The target is a DUF1311 domain-containing protein from Rhodobacterales.

Target sequence: MPTFLNKIAPAYVVAALILPDLAVADHVPDGLSQDSDPNYIACLTAVDDAKPQFLDALQATCLTRMIEICRGAENEAPPSQGIDCISFETRRAIDFLLAAEAELPDAVEKTGLFWRSYQRRRDNIVKDVEAAKALAPPESIDAAVQQSMSVATAANLLFYLARETGTQLDALVATTFDQH

Starting minibinder sequence: MFGKEIADDAEIEELVKAALPIARKVIKENGGKIDFLDLYLKVRPIVRKKYGINNNYTTNKVLLQLYKELQKEKQ

All structures and binding effects here are computed rather than measured, and they may be mistaken.

What does p.Gln71Glu do in the binder's third helix?

Prediction: The change is strongly beneficial, and this variant becomes the running best. Neither glutamine nor glutamate makes a lasting contact with the target, so the contacts do not explain the gain.

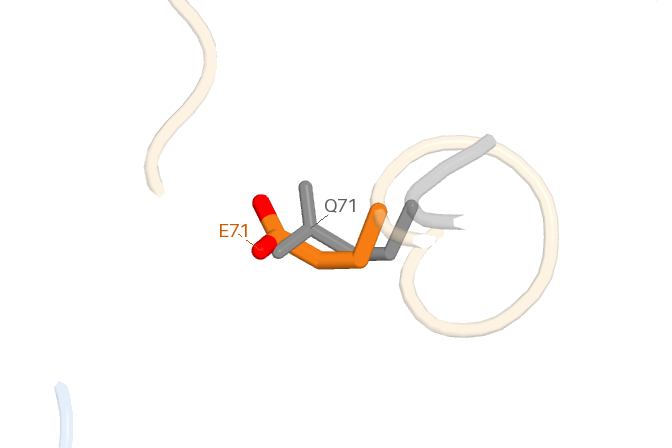
Close-up of p.Gln71Glu, with the old side chain gray and the new one orange; target residues, blue in these close-ups, are too distant to appear. Here and below, any dashes link polar atoms that lie close in one sampled model; a bond that most other predictions lack is treated as absent in the text.

How does the binder respond to p.Ile6Ala, p.Asn56Arg and p.Tyr57Phe together?

Prediction: The combination is strongly deleterious and is dropped. In the running best, Ile6 lies against target Phe114 and Tyr160, Asn56 hydrogen-bonds to target Asp56, and Tyr57 rests on target Thr153 and Leu157. The variant cannot be placed reliably, and no single change can be blamed.

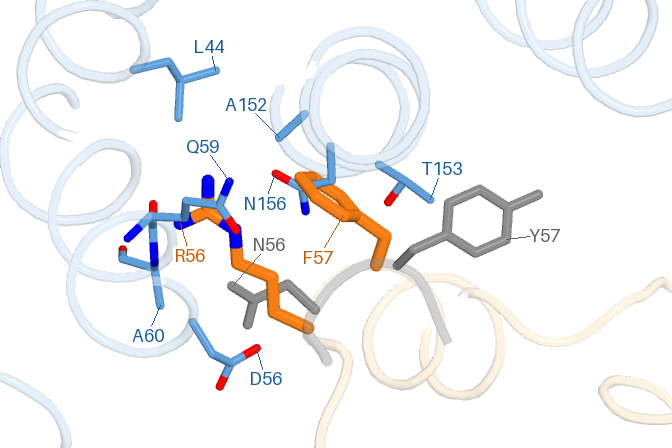
p.Asn56Arg and p.Tyr57Phe, overlaid on the earlier pose, near target Asp56, Thr153 and Asn156.

What follows from p.Asp8Thr in the opening loop with p.Leu41Phe in the second helix?

Prediction: This pair is deleterious, so the running best stands. Position 8 loses a glancing contact with target Arg121, while position 41 trades target Tyr12 and Val13 for Ile67. Binder Tyr40 and Asn55 gain contacts, but these apparently do not compensate.

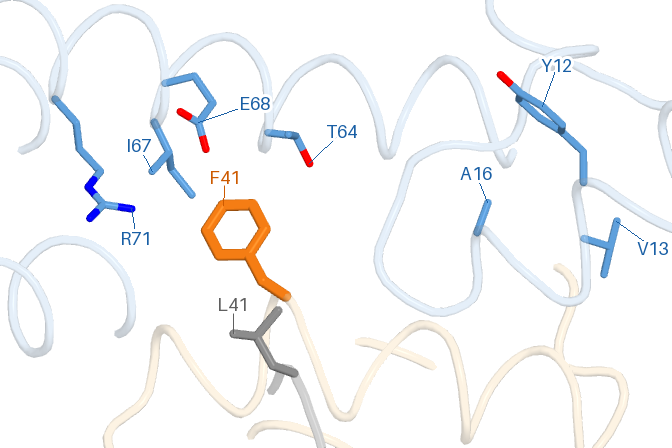
p.Leu41Phe with target Tyr12, Val13 and Ile67.

What happens when p.Met1Val, p.Asp9Gly and p.Leu37Phe are combined?

Prediction: Together they are beneficial, and all three enter the running best. Val1 now touches target Asp56, while Gly9 gives up a hydrogen bond to target Asn124. In the second helix, Phe37 loses leucine's backbone hydrogen bond to target Asp142, but keeps Val145 and reaches Thr64, Ile67 and Glu68.

The pose shifts, with binder Asp35 forming a salt bridge to target Arg71 and binder Ile6 leaving target Tyr160. The broader reach of the aromatic ring may help, though this variant cannot separate the three changes.

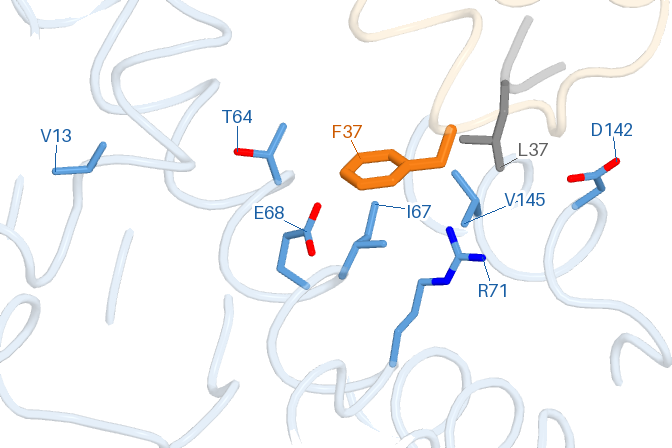
p.Leu37Phe among target Thr64, Ile67, Glu68 and Val145.

How do p.Lys4Asn and p.Gly9Asp fare near the binder's N-terminus?

Prediction: The result is neutral, and neither is kept. Both positions lack a persistent target contact before and after. In this pose, restoring Asp9 does not restore its hydrogen bond to target Asn124.

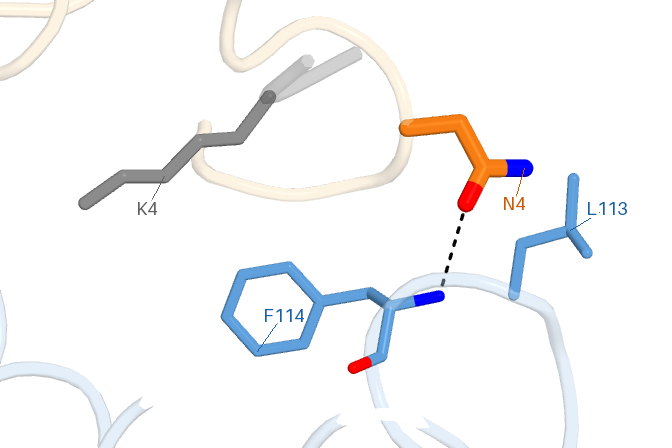
p.Lys4Asn near target Leu113 and Phe114, with the old binder overlaid on the new pose.

What is the effect of p.Asn56Gln in the third helix?

Prediction: Strongly deleterious, so Asn56 stays. The binder's asparagine sits snugly against target Asp56, hydrogen-bonding to both its side chain and its backbone. Glutamine retains only the bond made through its own backbone and leans on target Ala60. One extra methylene probably carries the amide past its partners.

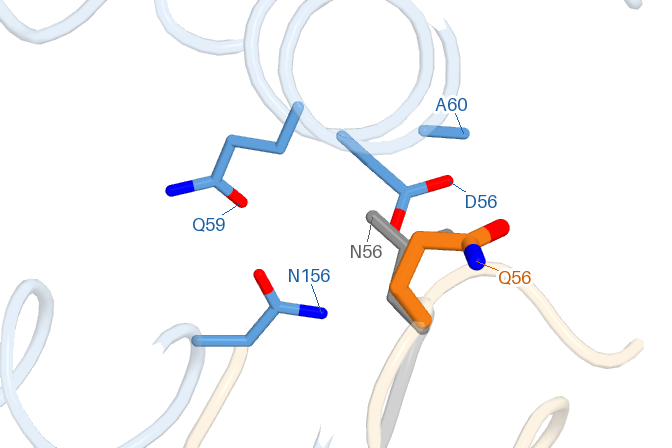
p.Asn56Gln beside target Asp56 and Ala60.

What does p.Phe37Leu do on its own?

Prediction: The reversion is strongly deleterious and is discarded. Phe37 spans target Thr64, Ile67, Glu68 and Val145, whereas the leucine variant has no dependable placement. This isolates the value of phenylalanine in the running best, and suggests that leucine is too small to cover the patch.

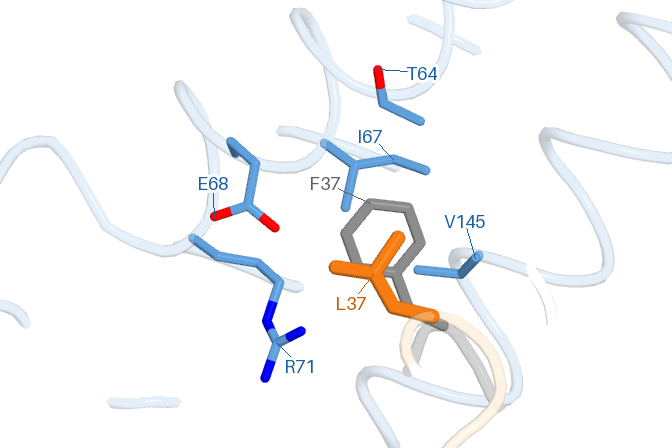
p.Phe37Leu with target Thr64, Ile67, Glu68 and Val145.

How does p.Leu63Trp play out in the third helix?

Prediction: A strongly deleterious effect leaves the running best unchanged. Tryptophan presses on target Met149, which leucine only grazes, and binder Phe37 and Asp38 gain contacts with target Arg71. However, binder Asn60 and Tyr67 lose hydrogen bonds to target Thr153 and Asp142, and binder Leu64 leaves target Gln146. The bulky ring may lever the helix out of position.

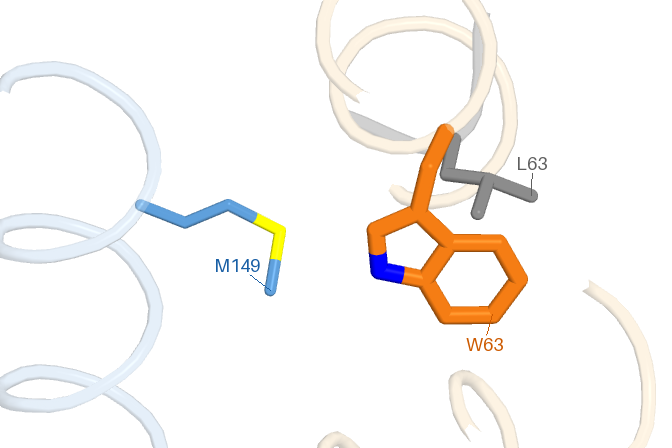
p.Leu63Trp next to target Met149.

What comes of combining p.Lys4Asn, p.Asp35Pro and p.Leu41Phe?

Prediction: The set is strongly deleterious and is not retained. Proline removes the charge that pairs with target Arg71, and phenylalanine replaces a leucine that only skims target Thr64 and Glu68. The modelled complex is too uncertain to give new contacts. Phe41 has now appeared in two losing variants, but never alone.

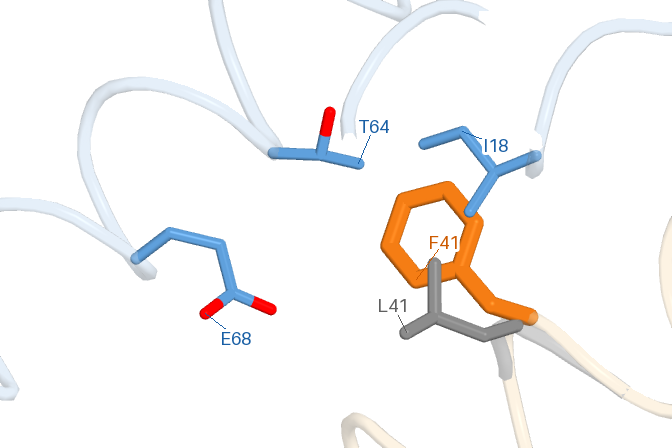
p.Leu41Phe, overlaid on the earlier pose, near target Ile18, Thr64 and Glu68.

What does p.Ile6Asp do in the opening loop?

Prediction: It is deleterious, and Ile6 remains. Isoleucine rests against target Phe114, while aspartate finds no stable partner. A short, charged side chain is probably a poor substitute for a hydrocarbon against this aromatic ring.

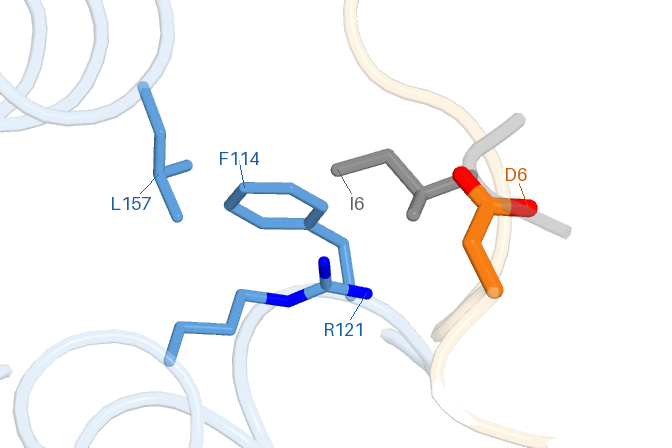
p.Ile6Asp with target Phe114, Arg121 and Leu157.

How does the pairing of p.Ile6Val and p.Leu64Phe perform?

Prediction: This variant is strongly deleterious and is set aside. Ile6 contacts target Phe114, and Leu64, in the third helix, nestles among target Gln146, Met149 and Ser150. With both changed, the binder's position becomes uncertain. Valine may reach too little or phenylalanine may crowd its site, but their effects cannot be separated.

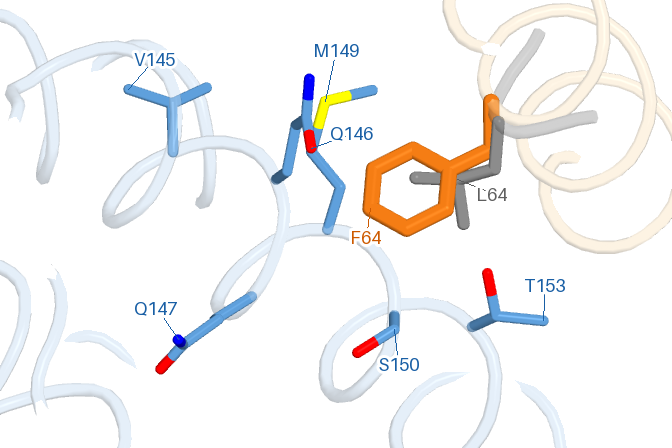
p.Leu64Phe among target Gln146, Met149 and Ser150.

What results from p.Tyr67Lys in the third helix?

Prediction: Lysine is beneficial and joins the running best. It keeps tyrosine's contact with target Gln146 but loses the hydrogen bond to target Asp142. A positive charge near that aspartate could be the advantage, although no salt bridge appears in this variant's model.

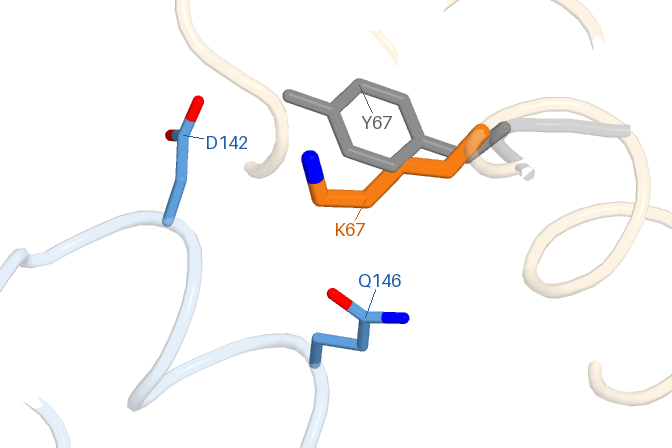
p.Tyr67Lys beside target Asp142 and Gln146.

What about p.Val16Ala in the first helix?

Prediction: The change is neutral and is not carried forward. Neither side chain engages the target consistently. Binder Asn60 loses its close fit against target Thr153, with no evident cost.

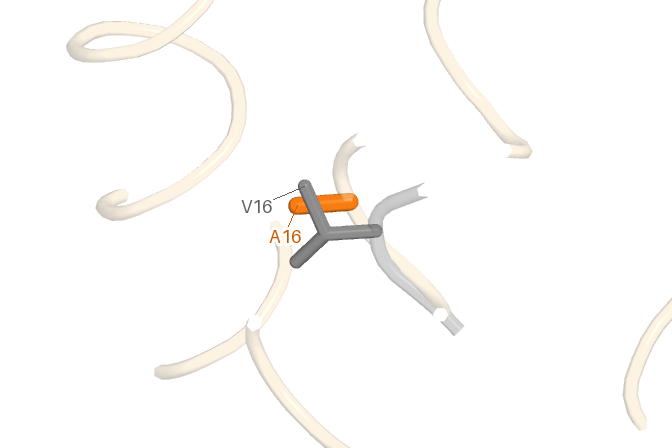
p.Val16Ala, with no target residue near enough to be drawn.

What do the loop changes p.Phe2Tyr and p.Asp35Pro do together?

Prediction: The pair is beneficial and gives a new running best. Phe2 only brushes target Tyr160, whereas Tyr2 lies against both Tyr160 and Phe114. Pro35 gives up the salt bridge to target Arg71, but also removes a negative charge beside target Asp142.

Binder Asp38 takes over the pairing with Arg71, which binder Phe37 now touches too, and binder Asn56 reaches target Asn156. Better aromatic contact and less charge repulsion are both plausible reasons, and neither change can take sole credit.

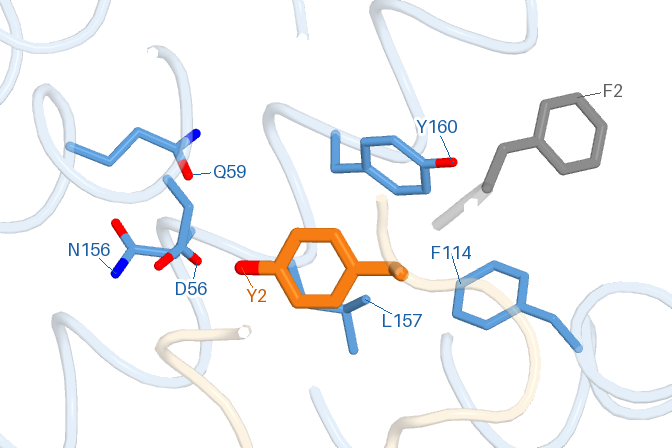
p.Phe2Tyr near target Phe114 and Tyr160, with the old binder overlaid on the new pose.

What is the outcome of p.Pro35Arg, just before the second helix?

Prediction: Arginine is strongly deleterious, so proline stays. Pro35 makes only slight contact with target Asp142, yet the variant has no trustworthy binding position. Arginine might be repelled by target Arg71, or the loop might benefit from proline's rigidity.

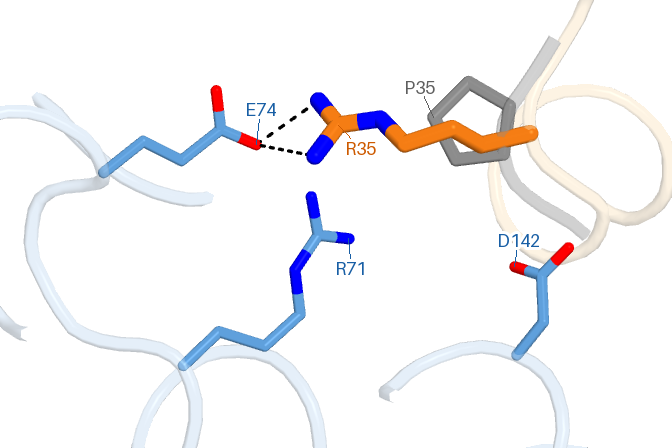
p.Pro35Arg with target Arg71, Glu74 and Asp142.

How does p.Lys4Tyr affect the design?

Prediction: Its effect is neutral, and Lys4 is retained. Lysine just grazes target Phe114, while tyrosine covers Phe114, Leu157 and Tyr160. Binder Tyr2 loses its contact with that same Tyr160, so the two rings may be competing for one surface.

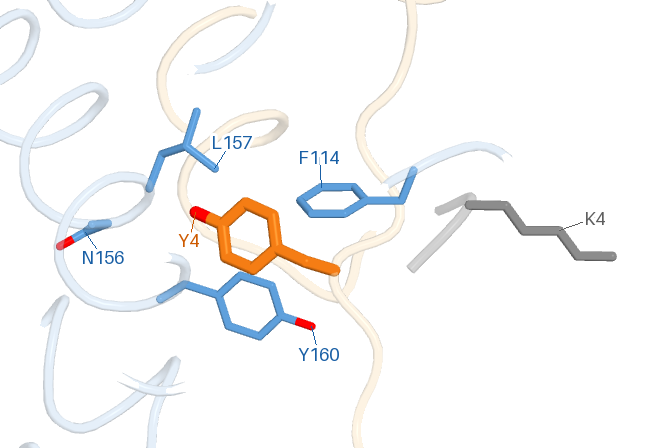
p.Lys4Tyr near target Phe114, Leu157 and Tyr160, with the old binder overlaid on the new pose.

What happens with p.Lys4Arg and p.Phe37Gly together?

Prediction: The outcome is strongly deleterious, and neither change is kept. Glycine removes the ring that contacts target Thr64, Ile67, Arg71 and Val145, and the binder can no longer be placed with confidence. Given the result with leucine at position 37, this is the likelier cause, though Arg4 is not tested alone.

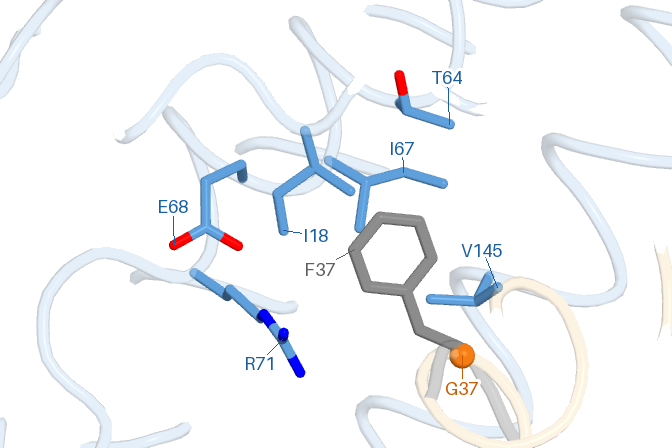
p.Phe37Gly, overlaid on the earlier pose, with target Thr64, Ile67, Arg71 and Val145.

The best design overall carries p.Met1Val, p.Phe2Tyr, p.Asp9Gly, p.Asp35Pro, p.Leu37Phe, p.Tyr67Lys and p.Gln71Glu. It is predicted to be far better than the start, with a confidently modelled interface.

Final sequence: VYGKEIADGAEIEELVKAALPIARKVIKENGGKIPFFDLYLKVRPIVRKKYGINNNYTTNKVLLQLKKELEKEKQ

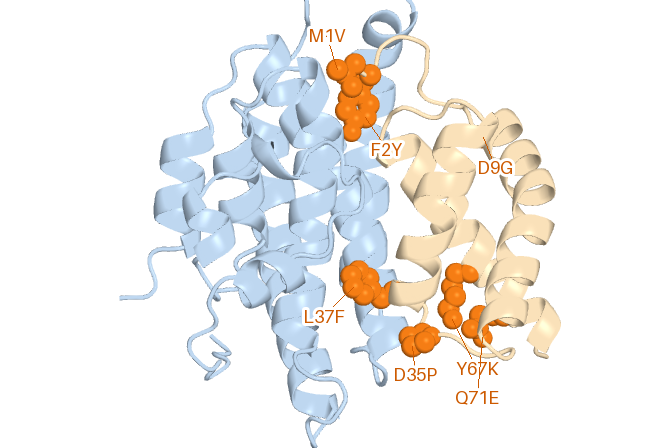
The whole final complex, with the target pale blue, the binder pale orange and side chains that differ from the start as orange spheres.

Against this target, the predictions favor a hydrophobic core with precisely placed polar groups. Binder position 37 prefers phenylalanine, spanning target Thr64, Ile67, Arg71 and Val145. Binder Phe36, Tyr40, Leu63 and Leu64 gather around target Met149, and Tyr57 covers target Thr153 and Leu157. In the opening loop, Tyr2 and Ile6 supply aromatic and aliphatic partners for target Phe114.

Binder position 56 favors the short amide of asparagine against target Asp56, while binder Asn60 hydrogen-bonds to target Thr153. In the final model, binder Asp38, Arg48, Lys61 and Lys67 form salt bridges with target Arg71, Asp56, Asp128 and Asp142, respectively. Glu71 is also favored, for reasons the contacts do not reveal.

The predictions argue against shrinking binder position 37, lengthening position 56, or placing aspartate at 6, arginine at 35 or tryptophan at 63. Phenylalanine at 41 or 64 is suspect, though each is tested only alongside other changes. An added contact is a poor bargain when it displaces those the binder already makes.